The target is a Fido domain-containing protein from the Terrabacteria group.

Target sequence, possibly a single domain: MFLRFGGDVYPSLEEKAANLLYFIIKDHPYTDGCKRIAASLFLEFLARNNALYKDGVKIISDGALVAITLMIAESRAEEKEIMVKLVMNFLAM

Starting binder: ESKFEKAFTRLEDVVKSKAGSKYAEEASDFETVAVAMYNLVEENKDEKIADMLAEKLETMIKALEQ

Predicted starting complex, target first:
């Protein structure tokens, strides 16, 4: 569905991906398999939106994704905004 | 020197200590995330955000030192 905004801000692909990763991890905070599932769904979302590669280079390495999922899993709820921004900034690099 | 800058320097030292080991690639990848944090600190110019991100750097350091 295509939307034209007049005063609404539509979330970027990066913001959608970041929120997806955040929510899957926080929804299942004690399940180790949840981090792997969250990572897989995040990468699949990027791939389906033609955003997994930038100029032929994968946008995020396995080790970087491990670090990010670790930080989200250990974050406090009040830190959500900065965690989402961190993922967005990483994807925009 | 801020808390974030001190933690970033510590992370760089830990990454360097992993050079030549089987953990070198993972450590280097963690450092790329730390660079993204650095950019976020510079973008926000907010001491509370910087302190929060310094805490996250310490989490990464702890994970690498395991």
């Amino acid at each position: 569905m295509f939307l034209r905004f007049g005063g609404d801000v539509y979330p970027s692909l990066e913001e959608k991906a970041a929120n997806l990763l955040y929510f899957i991890i926080k929804d299942h905070p004690y399940t180790d398999g949840c981090k792997r599932i969250a990572a897989s769904l995040f990468l699949e979302f990027l791939a389906r939106n033609n955003a997994l590669y930038k100029d032929g280079v994968k946008i995020i390495s396995d080790g970087a994704l491990v670090a990010i999922t670790l930080m989200i899993a250990e974050s406090r709820a009040e830190e959500k905004e900065i965690m989402v921004k961190l993922v967005m900034n990483f994807l925009a690099m | 020197e801020s808390k974030f800058e001190k933690a970033f320097t510590r992370l760089e030292d830990v990454v360097k200590s992993k050079a030549g080991s089987k953990y070198a690639e993972e450590a280097s990848d963690f450092e790329t995330v730390a660079v993204a944090m650095y950019n976020l600190v510079e973008e926000n110019k907010d001491e509370k955000i910087a302190d929060m991100l310094a805490e996250k750097l310490e989490t990464m350091i702890k994970a690498l030192e395991q």

Every structure and binding outcome described here is a computational prediction, not a measurement.

Q: In the binder, F30 touches target V66 and A67, A36 touches target F90, and L40 touches target I82, K85 and L86. What follows from F to M at position 30, A to L at 36 and L to M at 40?

A: The trial is predicted to be strongly deleterious, so the starting binder remains the parent sequence, the best design so far. M40 keeps the same partners and L36 adds target N89 and M93, but M30 has no stable contact. Losing the aromatic ring or crowding position 36 could be responsible.

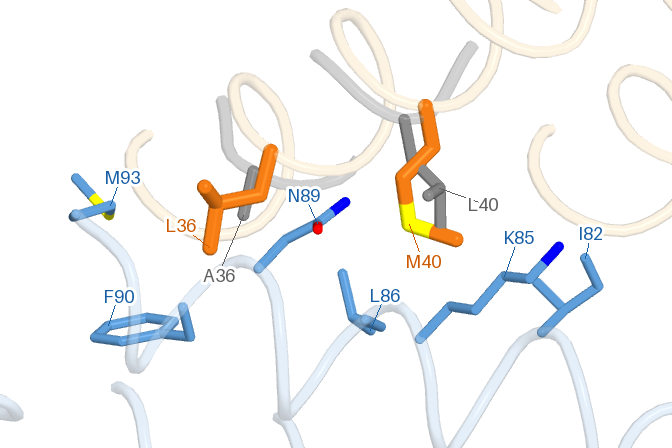
L to M at 40 and A to L at 36 near target I82, L86 and F90, with old side chains gray, new ones orange and target residues blue. Here and below, any dashes link polar atoms that lie close in one sampled model; the description keeps to bonds found in a majority of the models.

Q: Binder K56 lies against target M71, S75 and M83 and forms a salt bridge with E79. What if K to T at position 56 accompanies L to Y at 40?

A: Binding is predicted to be much weaker, and the pair is dropped. No reliable bound arrangement emerges. Threonine cannot supply lysine's reach or charge, and tyrosine may fit poorly.

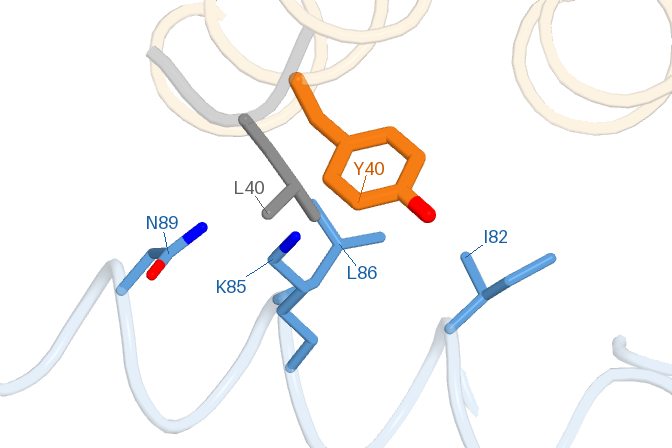
L to Y at 40 beside target I82, K85, L86 and N89.

Q: Binder E43 hydrogen-bonds to target N89, while E55 sits near the similarly charged target E79. How do E to L at position 43 and E to D at 55 fare?

A: They are expected to hurt and are not kept. Neither new residue holds a steady contact, so the lost side-chain hydrogen bond may outweigh any relief from repulsion.

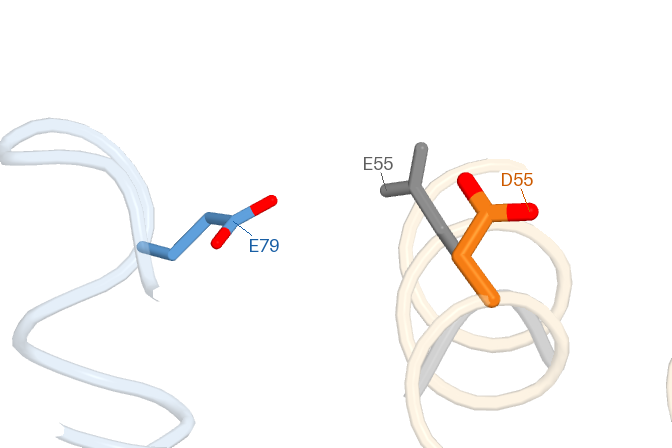
E to D at 55 with target E79.

Q: Binder M37 rests on target M71 and L86, and L40 shares L86. What about M to W at position 37 with L to W at 40?

A: This pair is predicted to be highly deleterious. The binder cannot be placed with confidence, perhaps because two bulky rings overfill the interface.

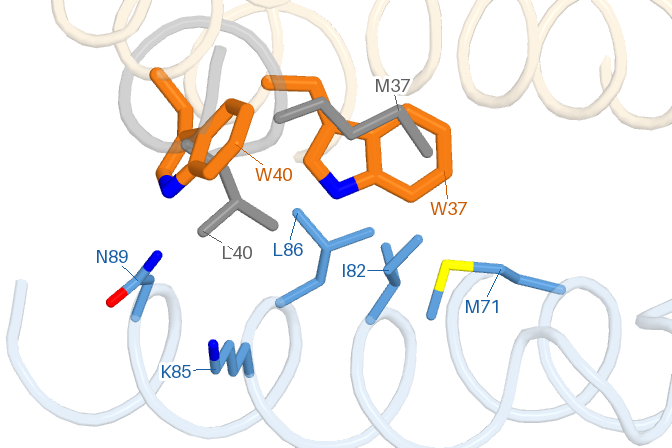
L to W at 40 and M to W at 37 near target M71, I82 and L86.

Q: Binder D29 hydrogen-bonds to target S61 and the backbone of G63, whereas E26 has no regular partner. What comes of E to S at position 26 and D to Y at 29?

A: Much weaker binding is predicted, with no dependable pose. Tyrosine probably cannot reproduce the short carboxylate's hydrogen bonds.

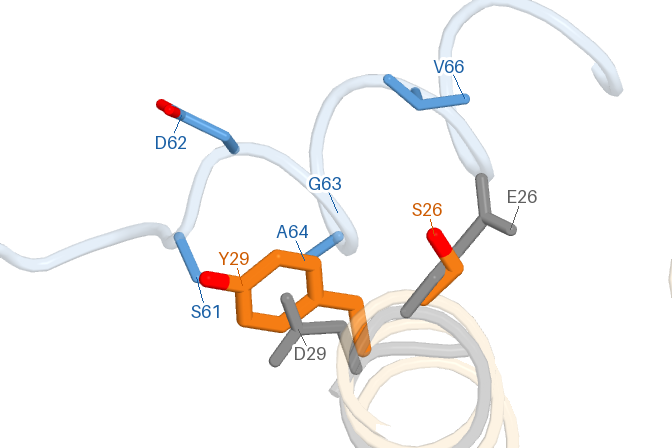
D to Y at 29 and E to S at 26, overlaid on the earlier pose near target S61, D62 and G63.

Q: Suppose D to I at position 29, beside target S61, is paired with A to E at 36, beside target F90. What then?

A: The mutations are expected to hurt badly, and the placement is uncertain. Isoleucine's side chain cannot hydrogen-bond, and glutamate would bring charge to a nonpolar patch. Either could matter.

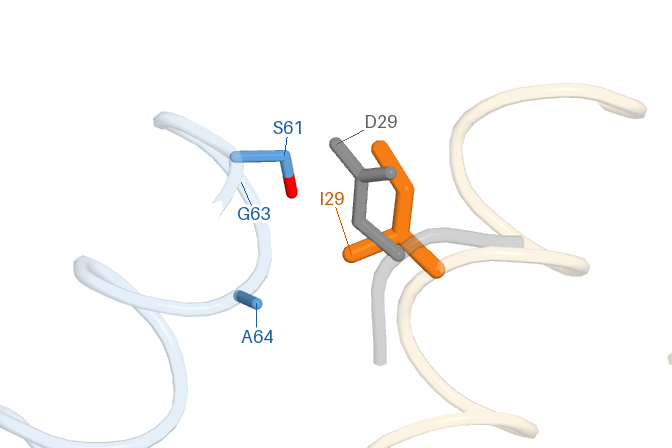
D to I at 29 with target S61, G63 and A64.

Q: Binder T32 grazes target A64, F90 and M93, and M52 contacts target E79 and I82. What is the effect of T to N at position 32 and M to V at 52?

A: The variant is predicted to bind more tightly and becomes the parent sequence. V52 keeps both partners, and N32 stays peripheral. Elsewhere, binder A36 reaches target M93 and K56 gains a salt bridge to target E74. Compact valine may let the helices settle, though neither mutation is tested alone.

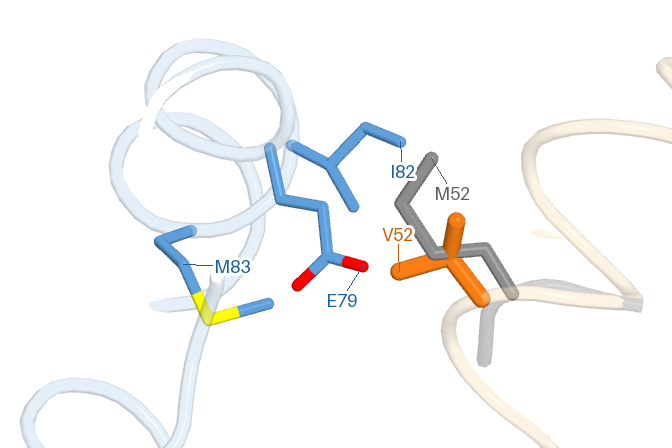
M to V at 52 beside target E79, I82 and M83.

Q: Binder V33 nestles among target A64, A67, I68 and F90, and V52 meets target E79 and I82. What does V to T at both positions 33 and 52 do?

A: It is predicted to be strongly deleterious. T52 retains its partners, but T33 keeps only target A67. Threonine resembles valine in shape, suggesting that its hydroxyl suits this hydrophobic patch poorly.

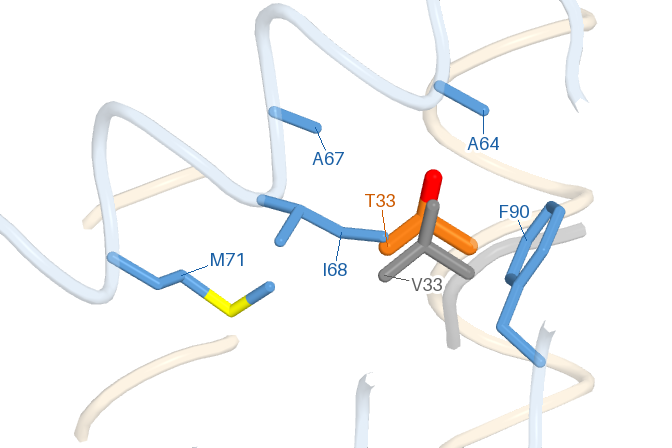
V to T at 33 among target A64, A67, I68 and F90.

Q: Binder A36 now touches target F90 and M93, while E43 only brushes target N89. How about A to L at position 36 and E to L at 43?

A: Predicted binding falls sharply. L36 gains no partner, L43 has no lasting contact, and binder K56 loses target E74. Both trials with leucine at 36 fare poorly, hinting at limited room.

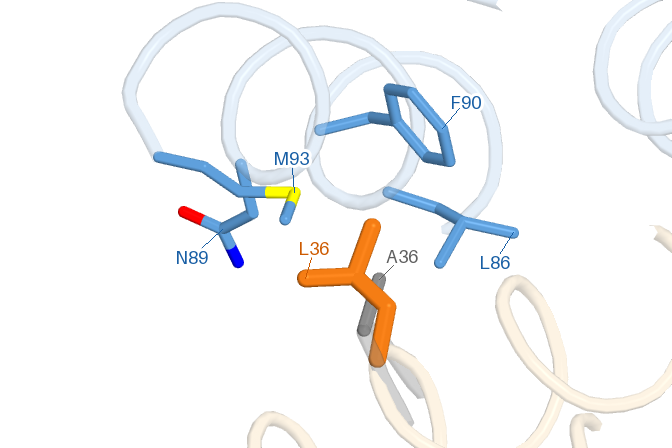
A to L at 36 near target N89, F90 and M93.

Q: Binder L40 lies on target K85 and L86, and K56 pairs with target E74 and E79. What happens with L to I at position 40 and K to Y at 56?

A: The trial is expected to hurt greatly and yields no trustworthy complex. Tyrosine cannot form those salt bridges, and isoleucine's branching may disturb packing.

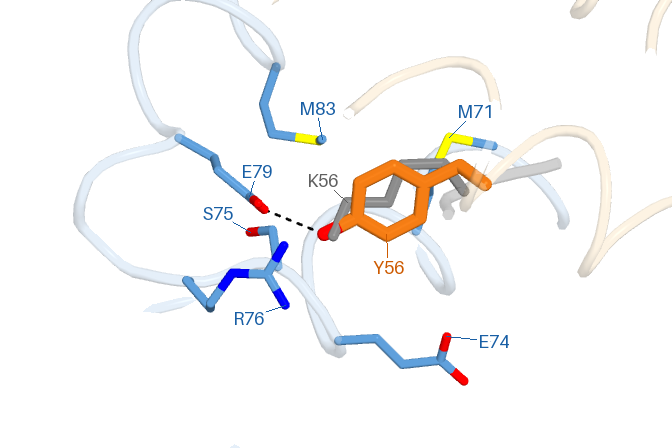
K to Y at 56 near target M71, E74, E79 and M83.

Q: Binder L53 touches target I82, and E55 has a salt bridge to target R76. What results from L to K at position 53, E to K at 55 and L to P at 40?

A: The set is predicted to be severely deleterious. The binder shifts, and all three positions lose steady contact. Proline probably distorts the helix, while K53 puts charge at a hydrophobic site.

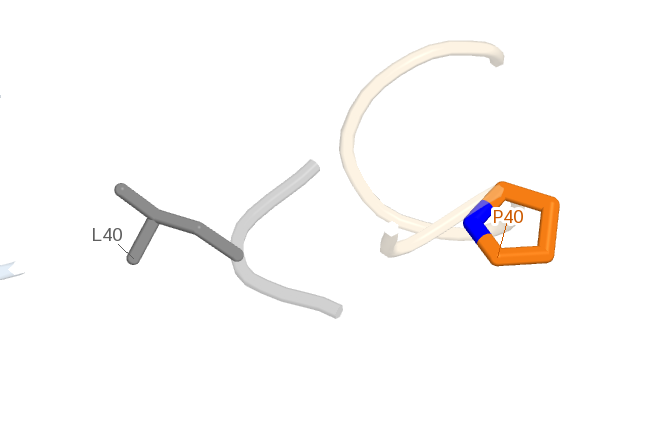
L to P at 40, with the old binder superimposed on the new pose.

Q: Binder V33 faces the patch around target I68, and M60 contacts target A67 and M71. How do V to I at position 33 and M to I at 60 compare?

A: The variant is predicted to bind far more weakly. I33 keeps target A64, I68 and F90 but loses A67, while I60 loses M71 and merely skims A67. Methionine's flexible reach may matter at 60.

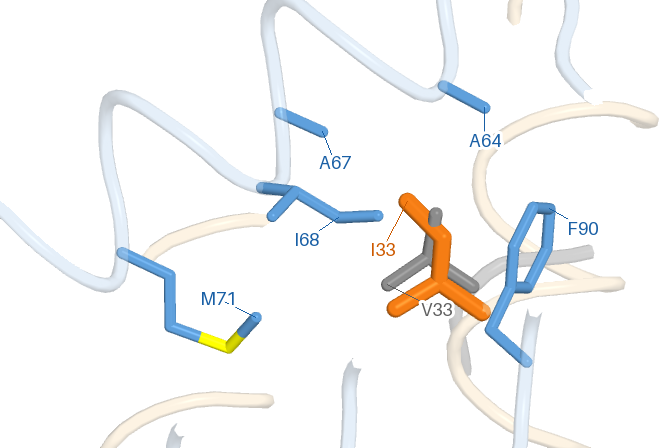
V to I at 33 among target A64, A67, I68 and F90.

Q: Binder F30 covers target G63, V66 and A67, and A36 meets target F90 and M93. What of F to Y at position 30 and A to G at 36?

A: They are expected to hurt. Y30 retains only target A67, and G36 trades its packing for a backbone hydrogen bond to target N89. Reduced nonpolar contact is a plausible cause.

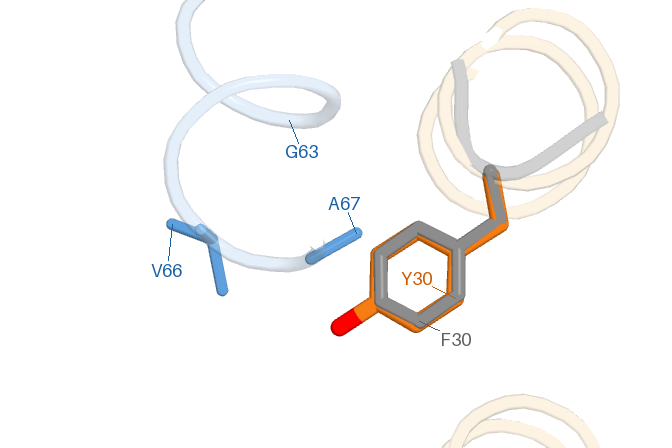
F to Y at 30 with target G63, V66 and A67.

Q: With binder L53 on target I82 and E55 paired with target R76, what do L to Y at position 53 and E to N at 55 bring?

A: Weaker binding is predicted. Y53 adds target M83 and L86 and hydrogen-bonds to the backbone of I82, but N55 gives up the salt bridge. That loss may outweigh the added contacts.

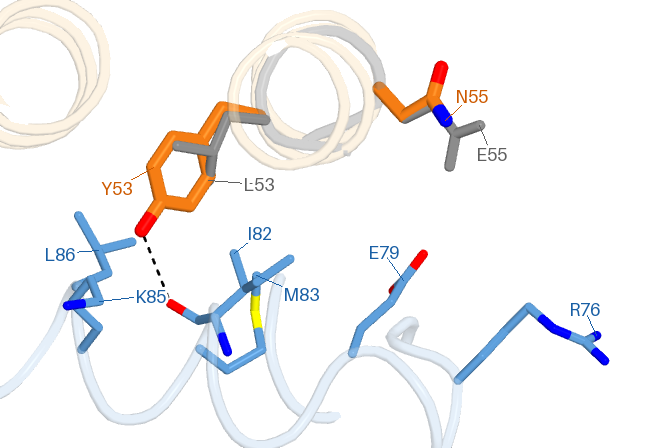
L to Y at 53 and E to N at 55 near target R76, I82, M83 and L86.

Q: Binder D29 still bonds to target S61 and G63, and V52 adjoins target E79 and I82. What follows D to H at position 29 and V to W at 52?

A: The pair is predicted to be very deleterious, leaving the binding geometry unresolved. Histidine may miss aspartate's hydrogen bonds, and tryptophan may be too large.

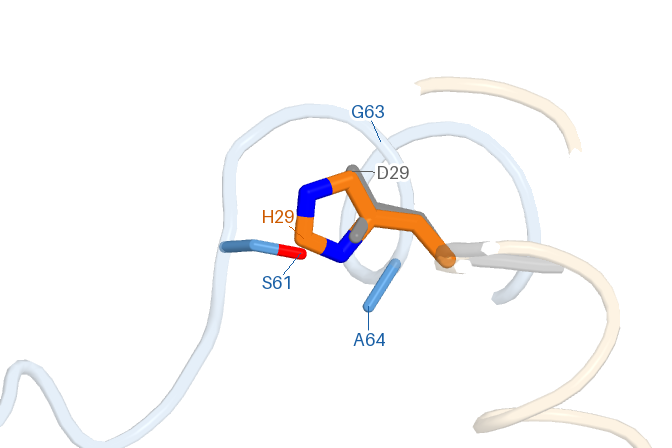
D to H at 29, overlaid on the earlier pose beside target S61, G63 and A64.

Q: Binder T9 and K48 lack stable target contacts, and I49 touches target I82. What about T to S at position 9, K to F at 48 and I to T at 49?

A: The trial is predicted to be neutral, and the parent sequence stays. S9 makes no steady contact, and F48 picks up target I82 as T49 nearly lets go, so gain and loss may cancel.

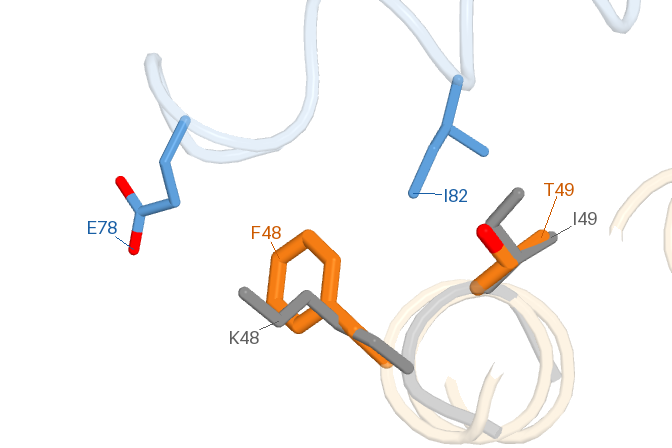
K to F at 48 and I to T at 49 with target E78 and I82.

Q: Binder V33 sits on target A64, A67, I68 and F90, N44 hardly reaches target K85, and K48 has no partner. How do V to I at position 33, N to E at 44 and K to F at 48 fare?

A: They are predicted to be beneficial, and all enter the parent sequence. E44 forms a salt bridge with target K85, F48 contacts target I82, and I33 keeps every partner but A67. The new charge pair and extra packing, with binder I49 retained, plausibly help, though no mutation is isolated. Isoleucine at 33 is evidently tolerated here, which casts suspicion on I60 in the earlier pairing.

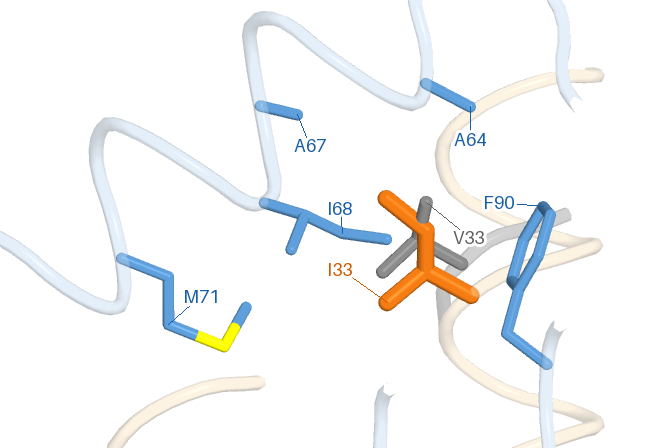
V to I at 33 near target A64, I68, M71 and F90.

Q: Binder D29 bonds to target S61, M37 touches target M71 and L86, and V52 touches target E79 and I82. What comes of D to E at position 29, M to P at 37 and V to L at 52?

A: They are expected to hurt substantially and are discarded. No convincing pose is found. Proline may break the helix, and glutamate may be too long for its site.

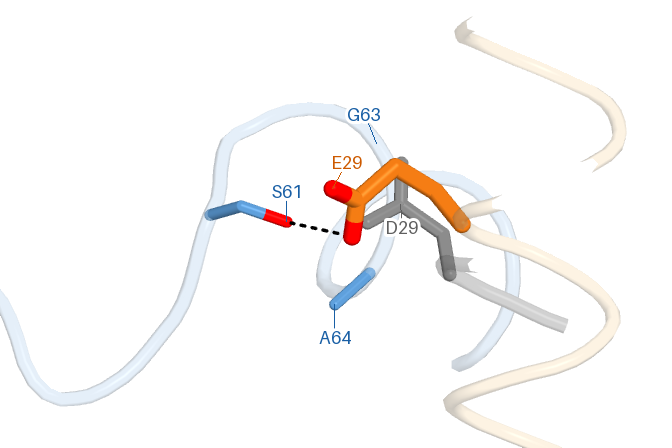
D to E at 29 beside target S61, G63 and A64.

The best design carries N32, I33, E44, F48 and V52. Its interface is confidently modelled, and it is predicted to bind much more tightly than the starting binder.

Final sequence: ESKFEKAFTRLEDVVKSKAGSKYAEEASDFENIAVAMYNLVEEEKDEFIADVLAEKLETMIKALEQ

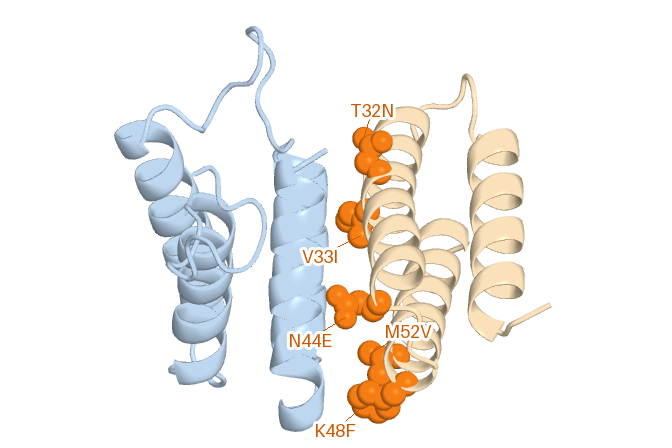
The final complex, with the target pale blue, the binder pale orange and side chains that differ from the start as orange spheres.

The predictions favor a hydrophobic face on two binder helices. F30 and I33 cover the patch formed by target A64, A67, I68 and F90, with small A36 also against F90. M37 and M60 reach target M71, L40 meets target L86, and F48, I49, V52 and L53 surround target I82. Around this face, they favor matched polar side chains: D29 for target S61, E43 for N89, E44 for K85, E55 for R76 and K56 for E79.

Because mutations come in groups, individual lessons remain inferences. The predictions disfavor replacing binder D29, L40 or K56, placing proline in the contact helices, adding bulky aromatics at 37, 40 or 52, making 30 or 33 more polar, and exchanging A36 for a larger residue or glycine.